# Antibody Contacts on the Helical Face of GldC

The target is GldC, a gliding motility protein from Bacteroidota. The site considered here is mainly helical, with a strand and several loop residues at its margins, and it presents hydrophobic, polar and charged side chains to an antibody Fv.

Target sequence: MPMKNSEIKLNVGLDENNVPEKITWYAEDSSDKPAEAKGVMLTLWDKKENNTLRIDLWTKEMTVEEMRFFCCQTMLTLSDTFLRATGDAENASVLKEFAANFAKKLSVLK

Starting design: VH: QVQLQQSGPRLVRPSQTLSLTCAISGDSISKSGSIWSWIRQSPSRGLEWLGRTLYSRGFYNKYAVSVESRITVNPDTSRNQFTLQLNSVTPEDTALYYCARIKETILYSQYFDYWGQGTLVTVSS VL: QSALTQPASVSGSPGQSITISCTGTSSDGRIIGRVHWYQQHPDKAPKVLLYETSKRASGVSSRFSGSKSGNTASLTISGLQAEDQADYHCQSLDFDFKPVFGGGTKLTVL

Co-folded model of the target and the binder:
């Protein structure tokens, strides 16, 4: 099968102290023009390092409440990815239940 | 060209089980990452997603909270189809039922790109 | 329950532009992200019209456009035609990434 390409771009605007001030993103299959984000959590399994690398960024506009919400939803999607990639339903359920309970504890949903 | 063809009874008695089948042509129910869903429509509630089955190393189900105690979505790979089973129906389950394929984007966004023709199911004594 | 809110009906004359809104009901409990739109003619199944807020499905006229500002997505139909008379539904995901639909909008072409 011929390979298909799909482009994802992130651009990070920094202030004079190299702190993220503006993040714009574009995903070819999901966007018609660049959009703004307040936070990014990007995790890579580096093929050469055979290890997990992370890029975590958030702008000065990101509130604590937004970060709580963002973290909780990230854990929910992580549990789903774990299930799909491994087939390990029992442990995926543990992760999902933790994420749901954590969201409740933090009062992310009112 | 993907087509979803529905079948099943159009009249169901209260307390019985509603059962509908969706046959898929032009695609495979066991294609990695594919997602197959049931939706219903009534004048009082509009469109309402009910549940789906997802294939990734196996079939995994997710259901709407409103029906999760009564619903099962069953894939059948040998017939390339999936069924809706809704137990203990009441007249409030009277609706036009659709099957649909979910297209998932790399941003975890989901929309329904192919729909079955619809089956009006009446729950009445 | 945090559903997507649409007006029950909208009307316009041929040649006019109309806009149908889709608003999240709670910013604390639901985040309206990417919104998808479906057109449904009488006695027909819904058909995807726009996806990812603004991208047109294959074969959809450029008279249909979509946008989002804050917690409100909008479907705009320019150059209104008689065959545009239909029900229009918006759809997104809830916090648990489960599909949720708006209540639907009946468009009448006068």
């Amino acid at each position: 099968m011929p390979m298909k390409n799909s482009e994802i771009k992130l651009n990070v605007g920094l202030d004079e102290n190299n702190v993220p001030e503006k993040i714009t993103w574009y995903a070819e299959d999901s966007s018609d023009k660049p959009a703004e984000a307040k936070g990014v959590m990007l995790t890579l399994w580096d093929k050469k390092e055979n290890n997990t690398l992370r890029i975590d960024l958030w702008t000065k506009e990101m509130t604590v409440e937004e970060m709580r919400f963002f973290c909780c939803q990230t854990m929910l999607t992580l549990s789903d990815t774990f299930l799909r990639a491994t087939g390990d339903a029992e442990n995926a359920s543990v992760l999902k239940e933790f994420a749901a309970n954590f969201a409740k504890k933090l009062s992310v949903l009112k | 060209q993907v087509q979803l063809q529905q079948s099943g009874p159009r009249l169901v008695r209260p307390s019985q089980t509603l059962s509908l089948t969706c046959a898929i042509s032009g695609d495979s129910i066991s294609k990695s990452g594919s997602i197959w869903s049931w939706i219903r429509q009534s004048p009082s509630r509009g469109l309402e997603w009910l549940g789906r089955t997802l294939y990734s190393r196996g079939f995994y189900n997710k259901y709407a909270v409103s029906v999760e105690s009564r619903i099962t979505v069953n894939p059948d790979t040998s017939r390339n189809q999936f069924t809706l089973q809704l137990n203990s129906v009441t007249p409030e389950d009277t609706a036009l039922y659709y099957c649909a394929r979910i297209k998932e984007t790399i941003l975890y966004s989901q929309y329904f790109d192919y729909w079955g023709q619809g089956t009006l199911v009446t729950v009445s004594s | 329950q945090s559903a997507l809110t649409q007006p029950a009906s909208v009307s316009g004359s041929p040649g006019q532009s109309i806009t149908i809104s889709c608003t999240g009901t709670s910013s604390d409990g639901r985040i309206i992200g990417r919104v998808h739109w479906y057109q449904q003619h009488p006695d027909k199944a819904p058909k995807v019209l726009l996806y990812e807020t603004s991208k047109r499905a294959s074969g959809v006229s450029s008279r249909f456009s979509g946008s989002k500002s804050g917690n409100t997505a909008s479907l705009t139909i320019s150059g209104l035609q008689a065959e545009d008379q239909a029900d229009y539904h918006c759809q997104s995901l809830d916090f648990d990434f489960k599909p949720v639909f708006g209540g639907g909008t009946k468009l009448t072409v006068l």

All structures here are predictions, and every change in binding is computed from them rather than measured. Antibody residues carry the prefix H: or L: for the heavy or light chain and are numbered sequentially along each, while target residues have no prefix. Each step is made on the working design, the best so far, and is compared with it. Substitutions carry forward only where stated.

## The light-chain loops and their heavy-chain neighbours

Step 1 changes L:Gly29 to Tyr, L:Arg34 to Asn and L:Phe97 to Thr. The glycine has no stable contact, the arginine hydrogen-bonds to the Ser30 backbone, and the phenylalanine rests against Gln73 and Thr77. This variant is predicted to lose affinity. L:Thr97 only grazes Thr77, and neither of the other new residues holds a contact. L:Lys55 takes over the bond to Ser30, while L:Ser54 loses its bond to Asp32. Reduced packing without the aromatic ring is a plausible cause, though not an isolated one.

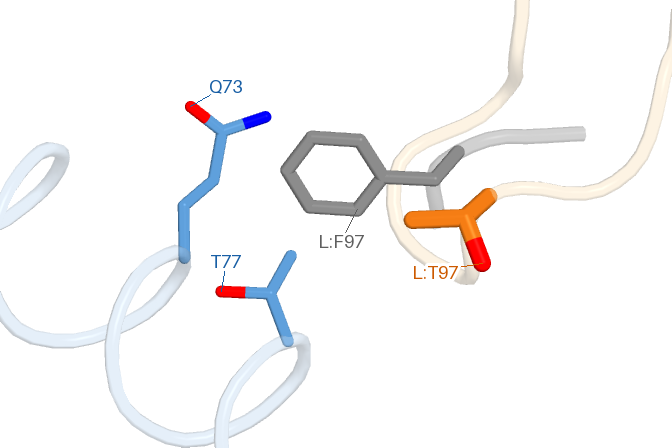
L:Phe97 to Thr beside Gln73 and Thr77, with the old side chain in gray, the new one in orange and target residues in blue. Each close-up shows one of several predicted models, with close polar atoms joined by dashes; some don't hold up in repeat predictions, and the text doesn't count them.

Step 2 pairs H:Tyr108 to Thr with L:Phe95 to Val. The tyrosine lies against Thr77 and hydrogen-bonds to Thr81. The phenylalanine sits among Phe69, Cys72, Gln73, Leu76, Ala103, Val108 and Leu109, with its backbone bonded to Gln73. When both substitutions are applied, contact with the target should weaken sharply. No reliable bound arrangement emerges. Short, branched side chains probably cannot cover the surface that the rings reach.

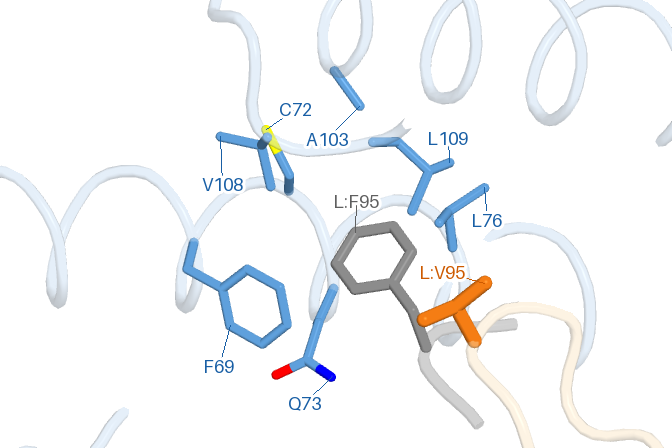
L:Phe95 to Val among target residues including Phe69, Leu76 and Val108.

Step 3 changes H:Arg57 to Asn and H:Glu104 to Gln. The arginine hydrogen-bonds to the Ala85 backbone, and the glutamate forms a salt bridge with Arg84. With this pair, predicted binding gets much worse. The complex is too uncertain for its contacts to be read. Glutamine keeps the size of glutamate but lacks its charge, and asparagine has less reach than arginine, so either could be responsible.

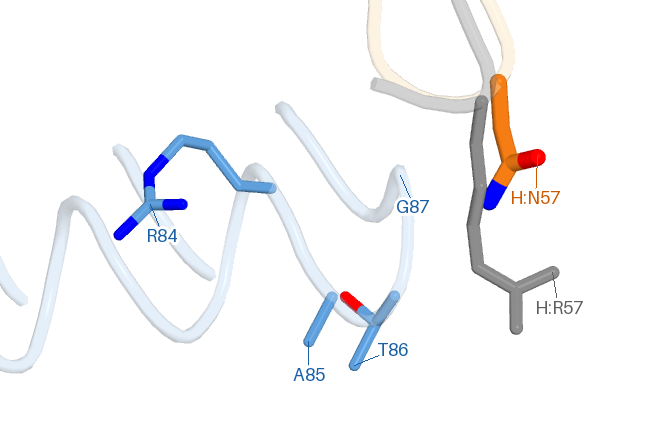
H:Arg57 to Asn beside Arg84, Ala85, Thr86 and Gly87.

Step 4 combines H:Tyr60 to Val with L:Arg34 to Gln, replacing a ring that lies on Leu83 and the arginine bonded to Ser30. Introduced into this binder, the substitutions are a major setback for modelled binding. The antibody cannot be placed with confidence. Valine may be too short to cover Leu83, although the loss of the arginine could also matter.

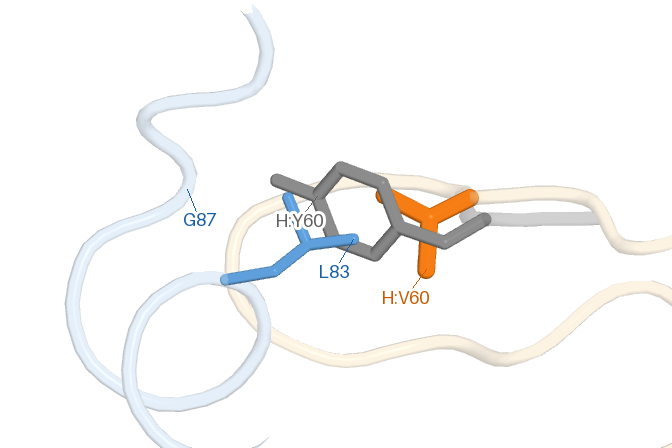
H:Tyr60 to Val near Leu83 and Gly87.

Step 5 changes H:Tyr60 to Gly at the Leu83 contact, and L:Phe95 to Tyr in the largely hydrophobic pocket around Phe69 and Leu76. The computed verdict on binding is strongly unfavorable. There is no dependable structure to inspect, but glycine offers Leu83 no side chain, and a tyrosine hydroxyl may be costly to bury in the pocket.

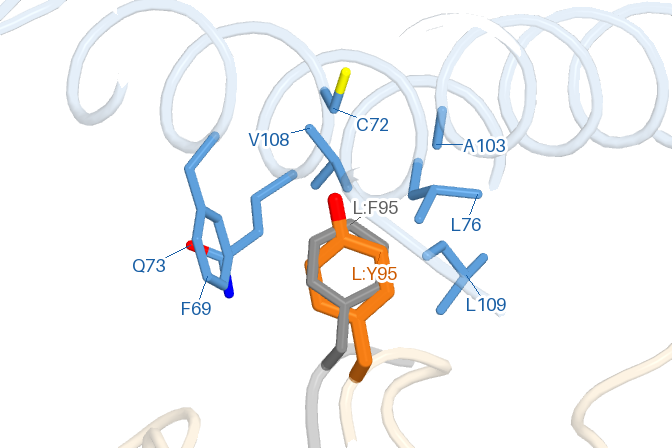
L:Phe95 to Tyr with Phe69, Cys72, Leu76 and neighbouring target residues.

## CDR-H3 and the surrounding contacts

Step 6 changes H:Tyr108 to Gly and L:Arg34 to Gly, removing the side chains that meet Thr77 and Thr81 in one case and Ser30 in the other. The variant is expected to lose much of its affinity. Its position on the target is unresolved. Besides giving up contacts, the glycines may make both loops more flexible and so harder to order on binding.

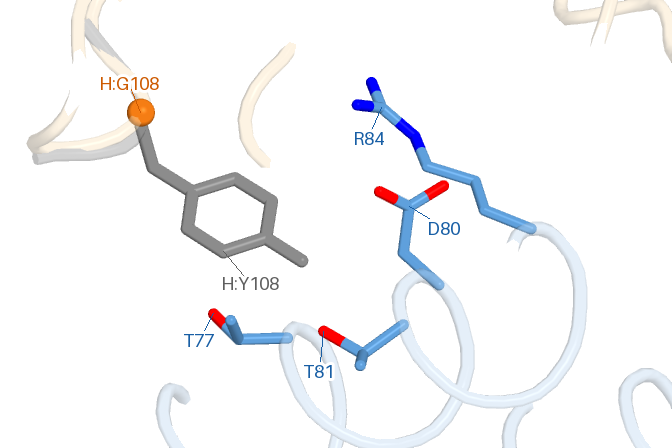
H:Tyr108 to Gly beside Thr77, Asp80, Thr81 and Arg84.

Step 7 takes H:Leu107 to Gln and L:Phe95 to Pro. The leucine leans on Trp25 and Ser30, while the phenylalanine occupies the pocket. With these applied, the association should become far weaker. No trustworthy complex results. Glutamine is probably a poorer partner for the tryptophan ring, and proline may both underfill the pocket and distort the backbone that bonds to Gln73.

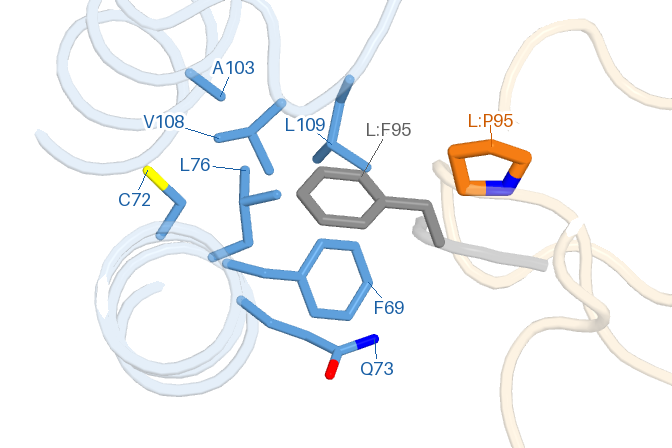
L:Phe95 to Pro among target residues including Phe69, Gln73 and Leu76.

Step 8 changes H:Arg57 to Lys and H:Ser109 to Glu. The arginine bonds to the Ala85 backbone, whereas the serine has no lasting contact. Here predicted binding gets better, and both substitutions enter the working design. H:Lys57 lies along Ala85 and Gly87, while H:Glu109 finds no stable partner. The H:Tyr108 hydrogen bond moves from Thr81 to Asp80, L:Lys55 gains one to the Ser30 backbone, and L:Ser54 releases Asp32. Lysine may fit the end of this helix better, but an indirect effect of the glutamate cannot be excluded.

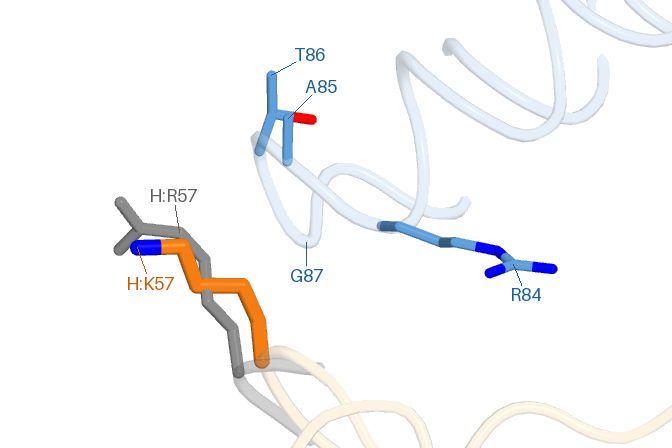
H:Arg57 to Lys beside the target segment from Arg84 to Gly87.

Step 9 combines H:Lys57 to Asn, H:Ile106 to Pro and L:Phe95 to Gly. The lysine touches Ala85 and Gly87, the isoleucine now has no consistent contact, and the phenylalanine remains in its pocket. Together they are a severe setback for predicted binding, and the bound geometry is uncertain. An emptied pocket is a likely contributor, possibly compounded by the shorter asparagine and by proline constraining CDR-H3.

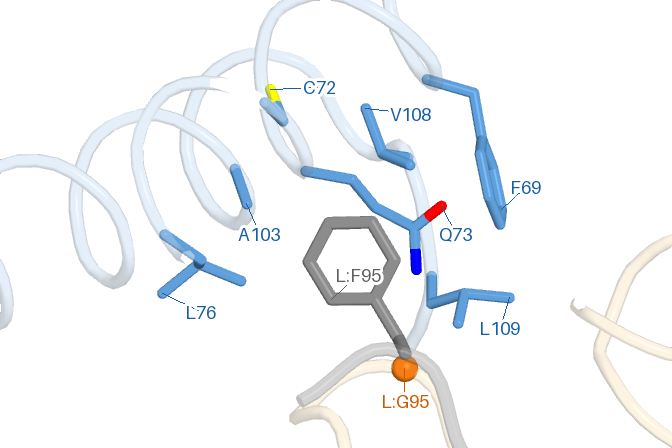
L:Phe95 to Gly, overlaid on the earlier design's pose, near Phe69, Leu76 and Ala103.

## Around target Arg84

Step 10 changes H:Ser56 to Asp, H:Lys57 to Asn and L:Phe97 to Gly. The serine touches Arg84 and bonds to its backbone, the lysine meets Ala85 and Gly87, and the phenylalanine covers Gln73 and Thr77. For this set, the modelled binding verdict is highly unfavorable. New salt bridges join H:Asp56 to Arg84 and H:Lys62 to Asp80. However, H:Asn57 and L:Gly97 hold no stable contacts, and H:Tyr108 loses both Thr77 and Asp80. The added charge pairs apparently do not compensate for the lost packing and hydrogen bonds.

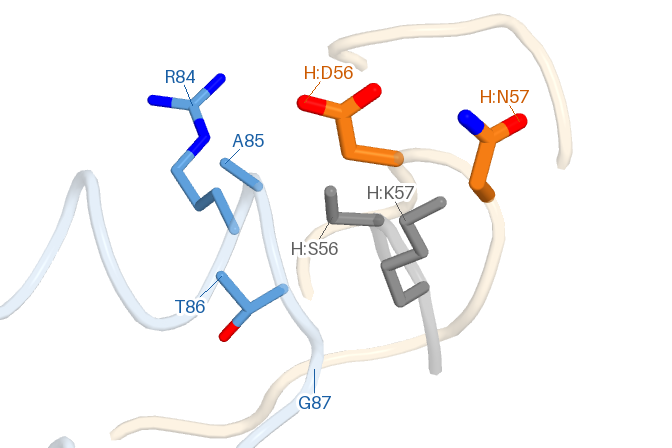
H:Lys57 to Asn and H:Ser56 to Asp beside Arg84, Ala85, Thr86 and Gly87.

Step 11 changes H:Leu54 to Trp and L:Glu52 to Tyr. The leucine rests against Arg84, and the glutamate only brushes Ser30. This variant suffers a large loss of predicted affinity. No clear binding mode is found, so the cause is open, though the bulkier rings may crowd the interface.

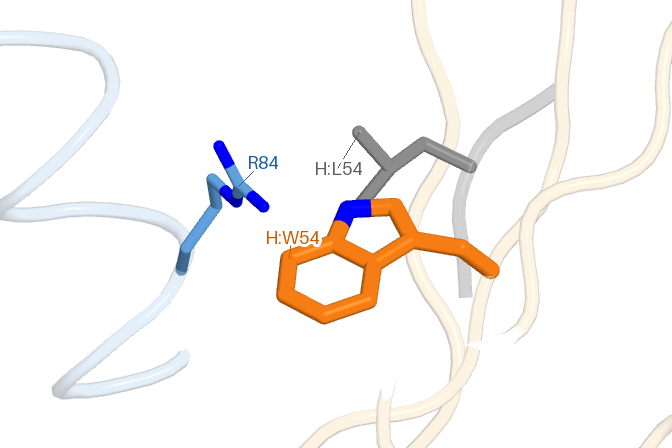
H:Leu54 to Trp next to Arg84.

Step 12 pairs H:Glu104 to Gln, at the salt bridge with Arg84, and H:Leu107 to Ile, at the contact with Trp25 and Ser30. Once these are made, the hold on the target should weaken greatly. New contacts cannot be assigned reliably. The resemblance to step 3 suggests that the charge of H:Glu104 matters, although the different branching of isoleucine could also disturb packing.

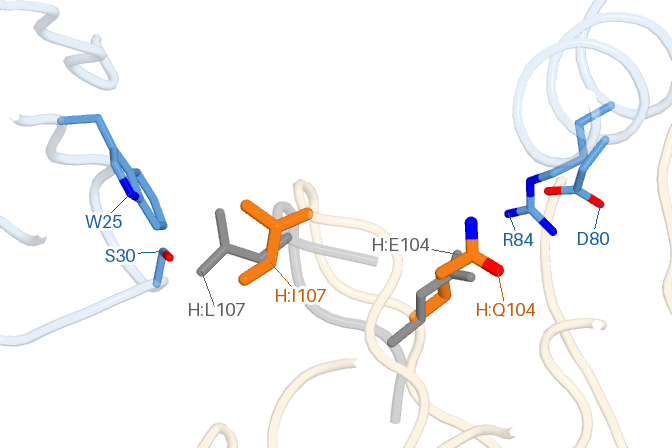
H:Leu107 to Ile and H:Glu104 to Gln with Trp25, Ser30, Asp80 and Arg84.

## CDR-L3 and the interface rim

Step 13 changes L:Ser27 to Trp, L:Arg30 to Gly and L:Asp96 to Met. The serine and arginine have no regular contact, and the aspartate just reaches Leu76. In this case computed binding improves, and all three substitutions are carried forward. L:Met96 settles against Leu76, Ala100 and Leu109, and H:Ile106 gains contact with Ser30. Neither new CDR-L1 residue engages the target steadily at this stage. Exchanging a carboxylate for a flexible nonpolar chain beside a hydrophobic surface is a plausible explanation, but it is not tested alone.

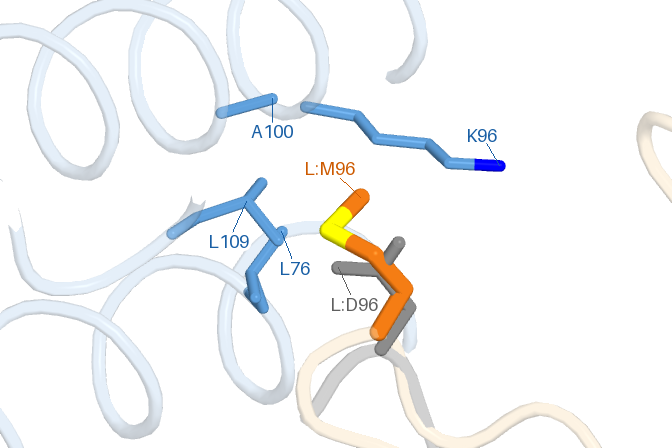
L:Asp96 to Met near Leu76, Lys96, Ala100 and Leu109.

Step 14 takes H:Gly33 to Asn and H:Gln110 to Phe. The glycine has no stable partner, and the glutamine only skims Arg84. Introduced together, they are an improvement for predicted binding and join the working design. Both new side chains make only marginal contact with Arg84, so the contacts do not explain the gain.

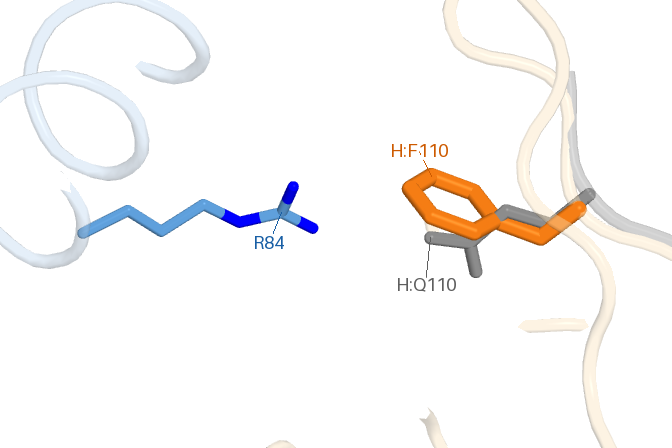
H:Gln110 to Phe near Arg84.

Step 15 changes H:Ile102 to Asp and L:Phe97 to Pro. The isoleucine makes no persistent contact, while the phenylalanine now spans Gln73, Leu76 and Thr77. The predicted verdict on binding is very unfavorable. L:Pro97 retains only Thr77, and H:Asp102 remains unengaged. H:Lys57 loses Thr86 and Gly87, and L:Met96 loses Ala100, although H:Tyr60 reaches Gly87 and H:Lys62 pairs with Asp80. As in steps 1 and 10, removing the ring probably costs useful packing, and the aspartate may also unsettle the base of CDR-H3.

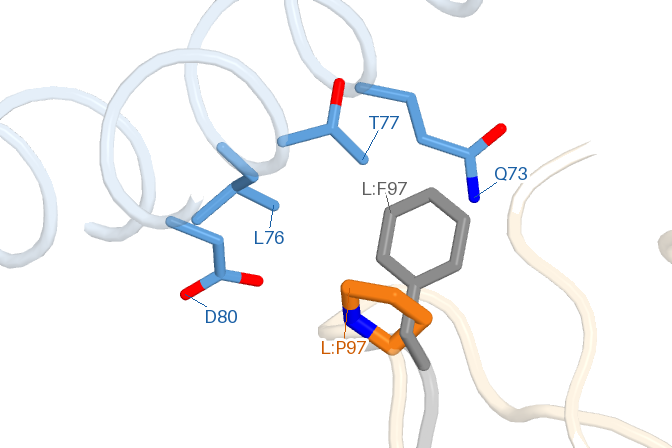
L:Phe97 to Pro beside Gln73, Leu76, Thr77 and Asp80.

Step 16 combines L:Arg34 to Tyr with L:Phe95 to Tyr. The arginine by now only grazes Trp25, and the phenylalanine still fills the pocket. The variant is predicted to lose affinity. L:Tyr34 grazes Trp25 in turn, and L:Tyr95 keeps the backbone bond and most pocket contacts but loses Cys72 and Leu76. H:Lys57 again parts from Thr86 and Gly87, and L:Met96 from Ala100. The hydroxyl may keep the ring from seating fully. The loss is smaller than in step 5, which suggests that removing H:Tyr60 adds to the damage there, though the backgrounds differ.

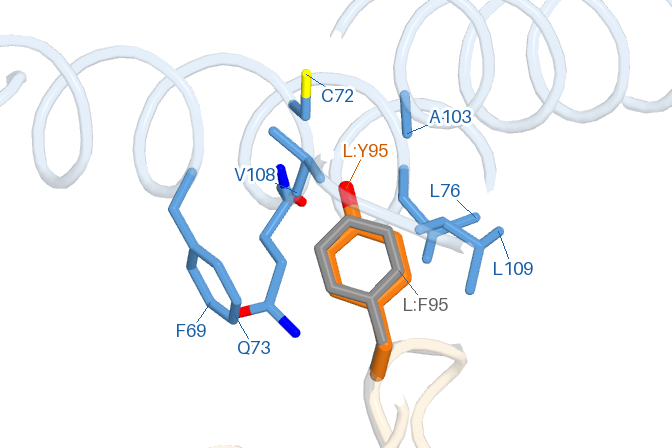
L:Phe95 to Tyr among target residues including Cys72, Gln73 and Leu76.

## The interface as a whole

The best design overall is the one reached at step 14, which accumulates the substitutions of steps 8, 13 and 14. Its predicted binding is far better than that of the starting design, and its interface is modelled with confidence. In this complex L:Trp27 and L:Ile31 also lie against Phe69.

Final design: VH: QVQLQQSGPRLVRPSQTLSLTCAISGDSISKSNSIWSWIRQSPSRGLEWLGRTLYSKGFYNKYAVSVESRITVNPDTSRNQFTLQLNSVTPEDTALYYCARIKETILYEFYFDYWGQGTLVTVSS VL: QSALTQPASVSGSPGQSITISCTGTSWDGGIIGRVHWYQQHPDKAPKVLLYETSKRASGVSSRFSGSKSGNTASLTISGLQAEDQADYHCQSLDFMFKPVFGGGTKLTVL

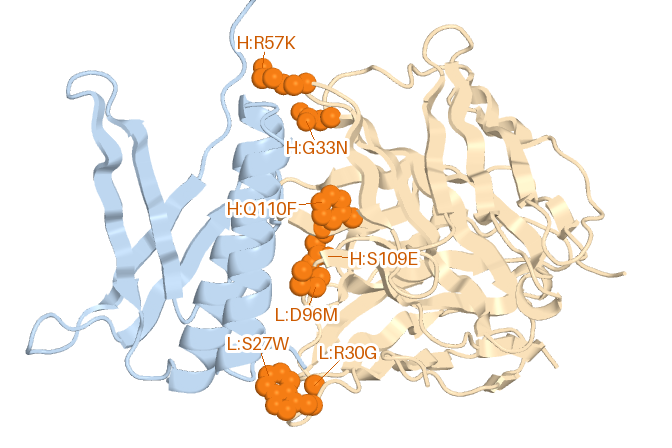
The whole final complex, with the target in pale blue, the binder in pale orange and side chains that differ from the start as orange spheres.

The predictions favor a nonpolar CDR-L3 against the GldC helices. L:Phe95 fills the pocket around Phe69, Leu76 and Val108, L:Met96 covers Leu76 and Ala100, and L:Phe97 spans Gln73, Leu76 and Thr77. Around Arg84, they favor a negative charge at H:Glu104, a moderate aliphatic side chain at H:Leu54 and a small hydrogen-bonding one at H:Ser56, with the long chain of H:Lys57 along Ala85 to Gly87. H:Tyr60 on Leu83, H:Tyr108 at Thr77 and Asp80, H:Leu107 on Trp25 and L:Lys55 at Ser30 complete the interface.

Because every step combines substitutions, these individual preferences remain inferences. Within that limit, the predictions argue against shrinking the contacting aromatic residues, adding a hydroxyl to L:Phe95, neutralizing H:Glu104, enlarging H:Leu54, shortening H:Lys57 to Asn, or giving up close packing for extra salt bridges.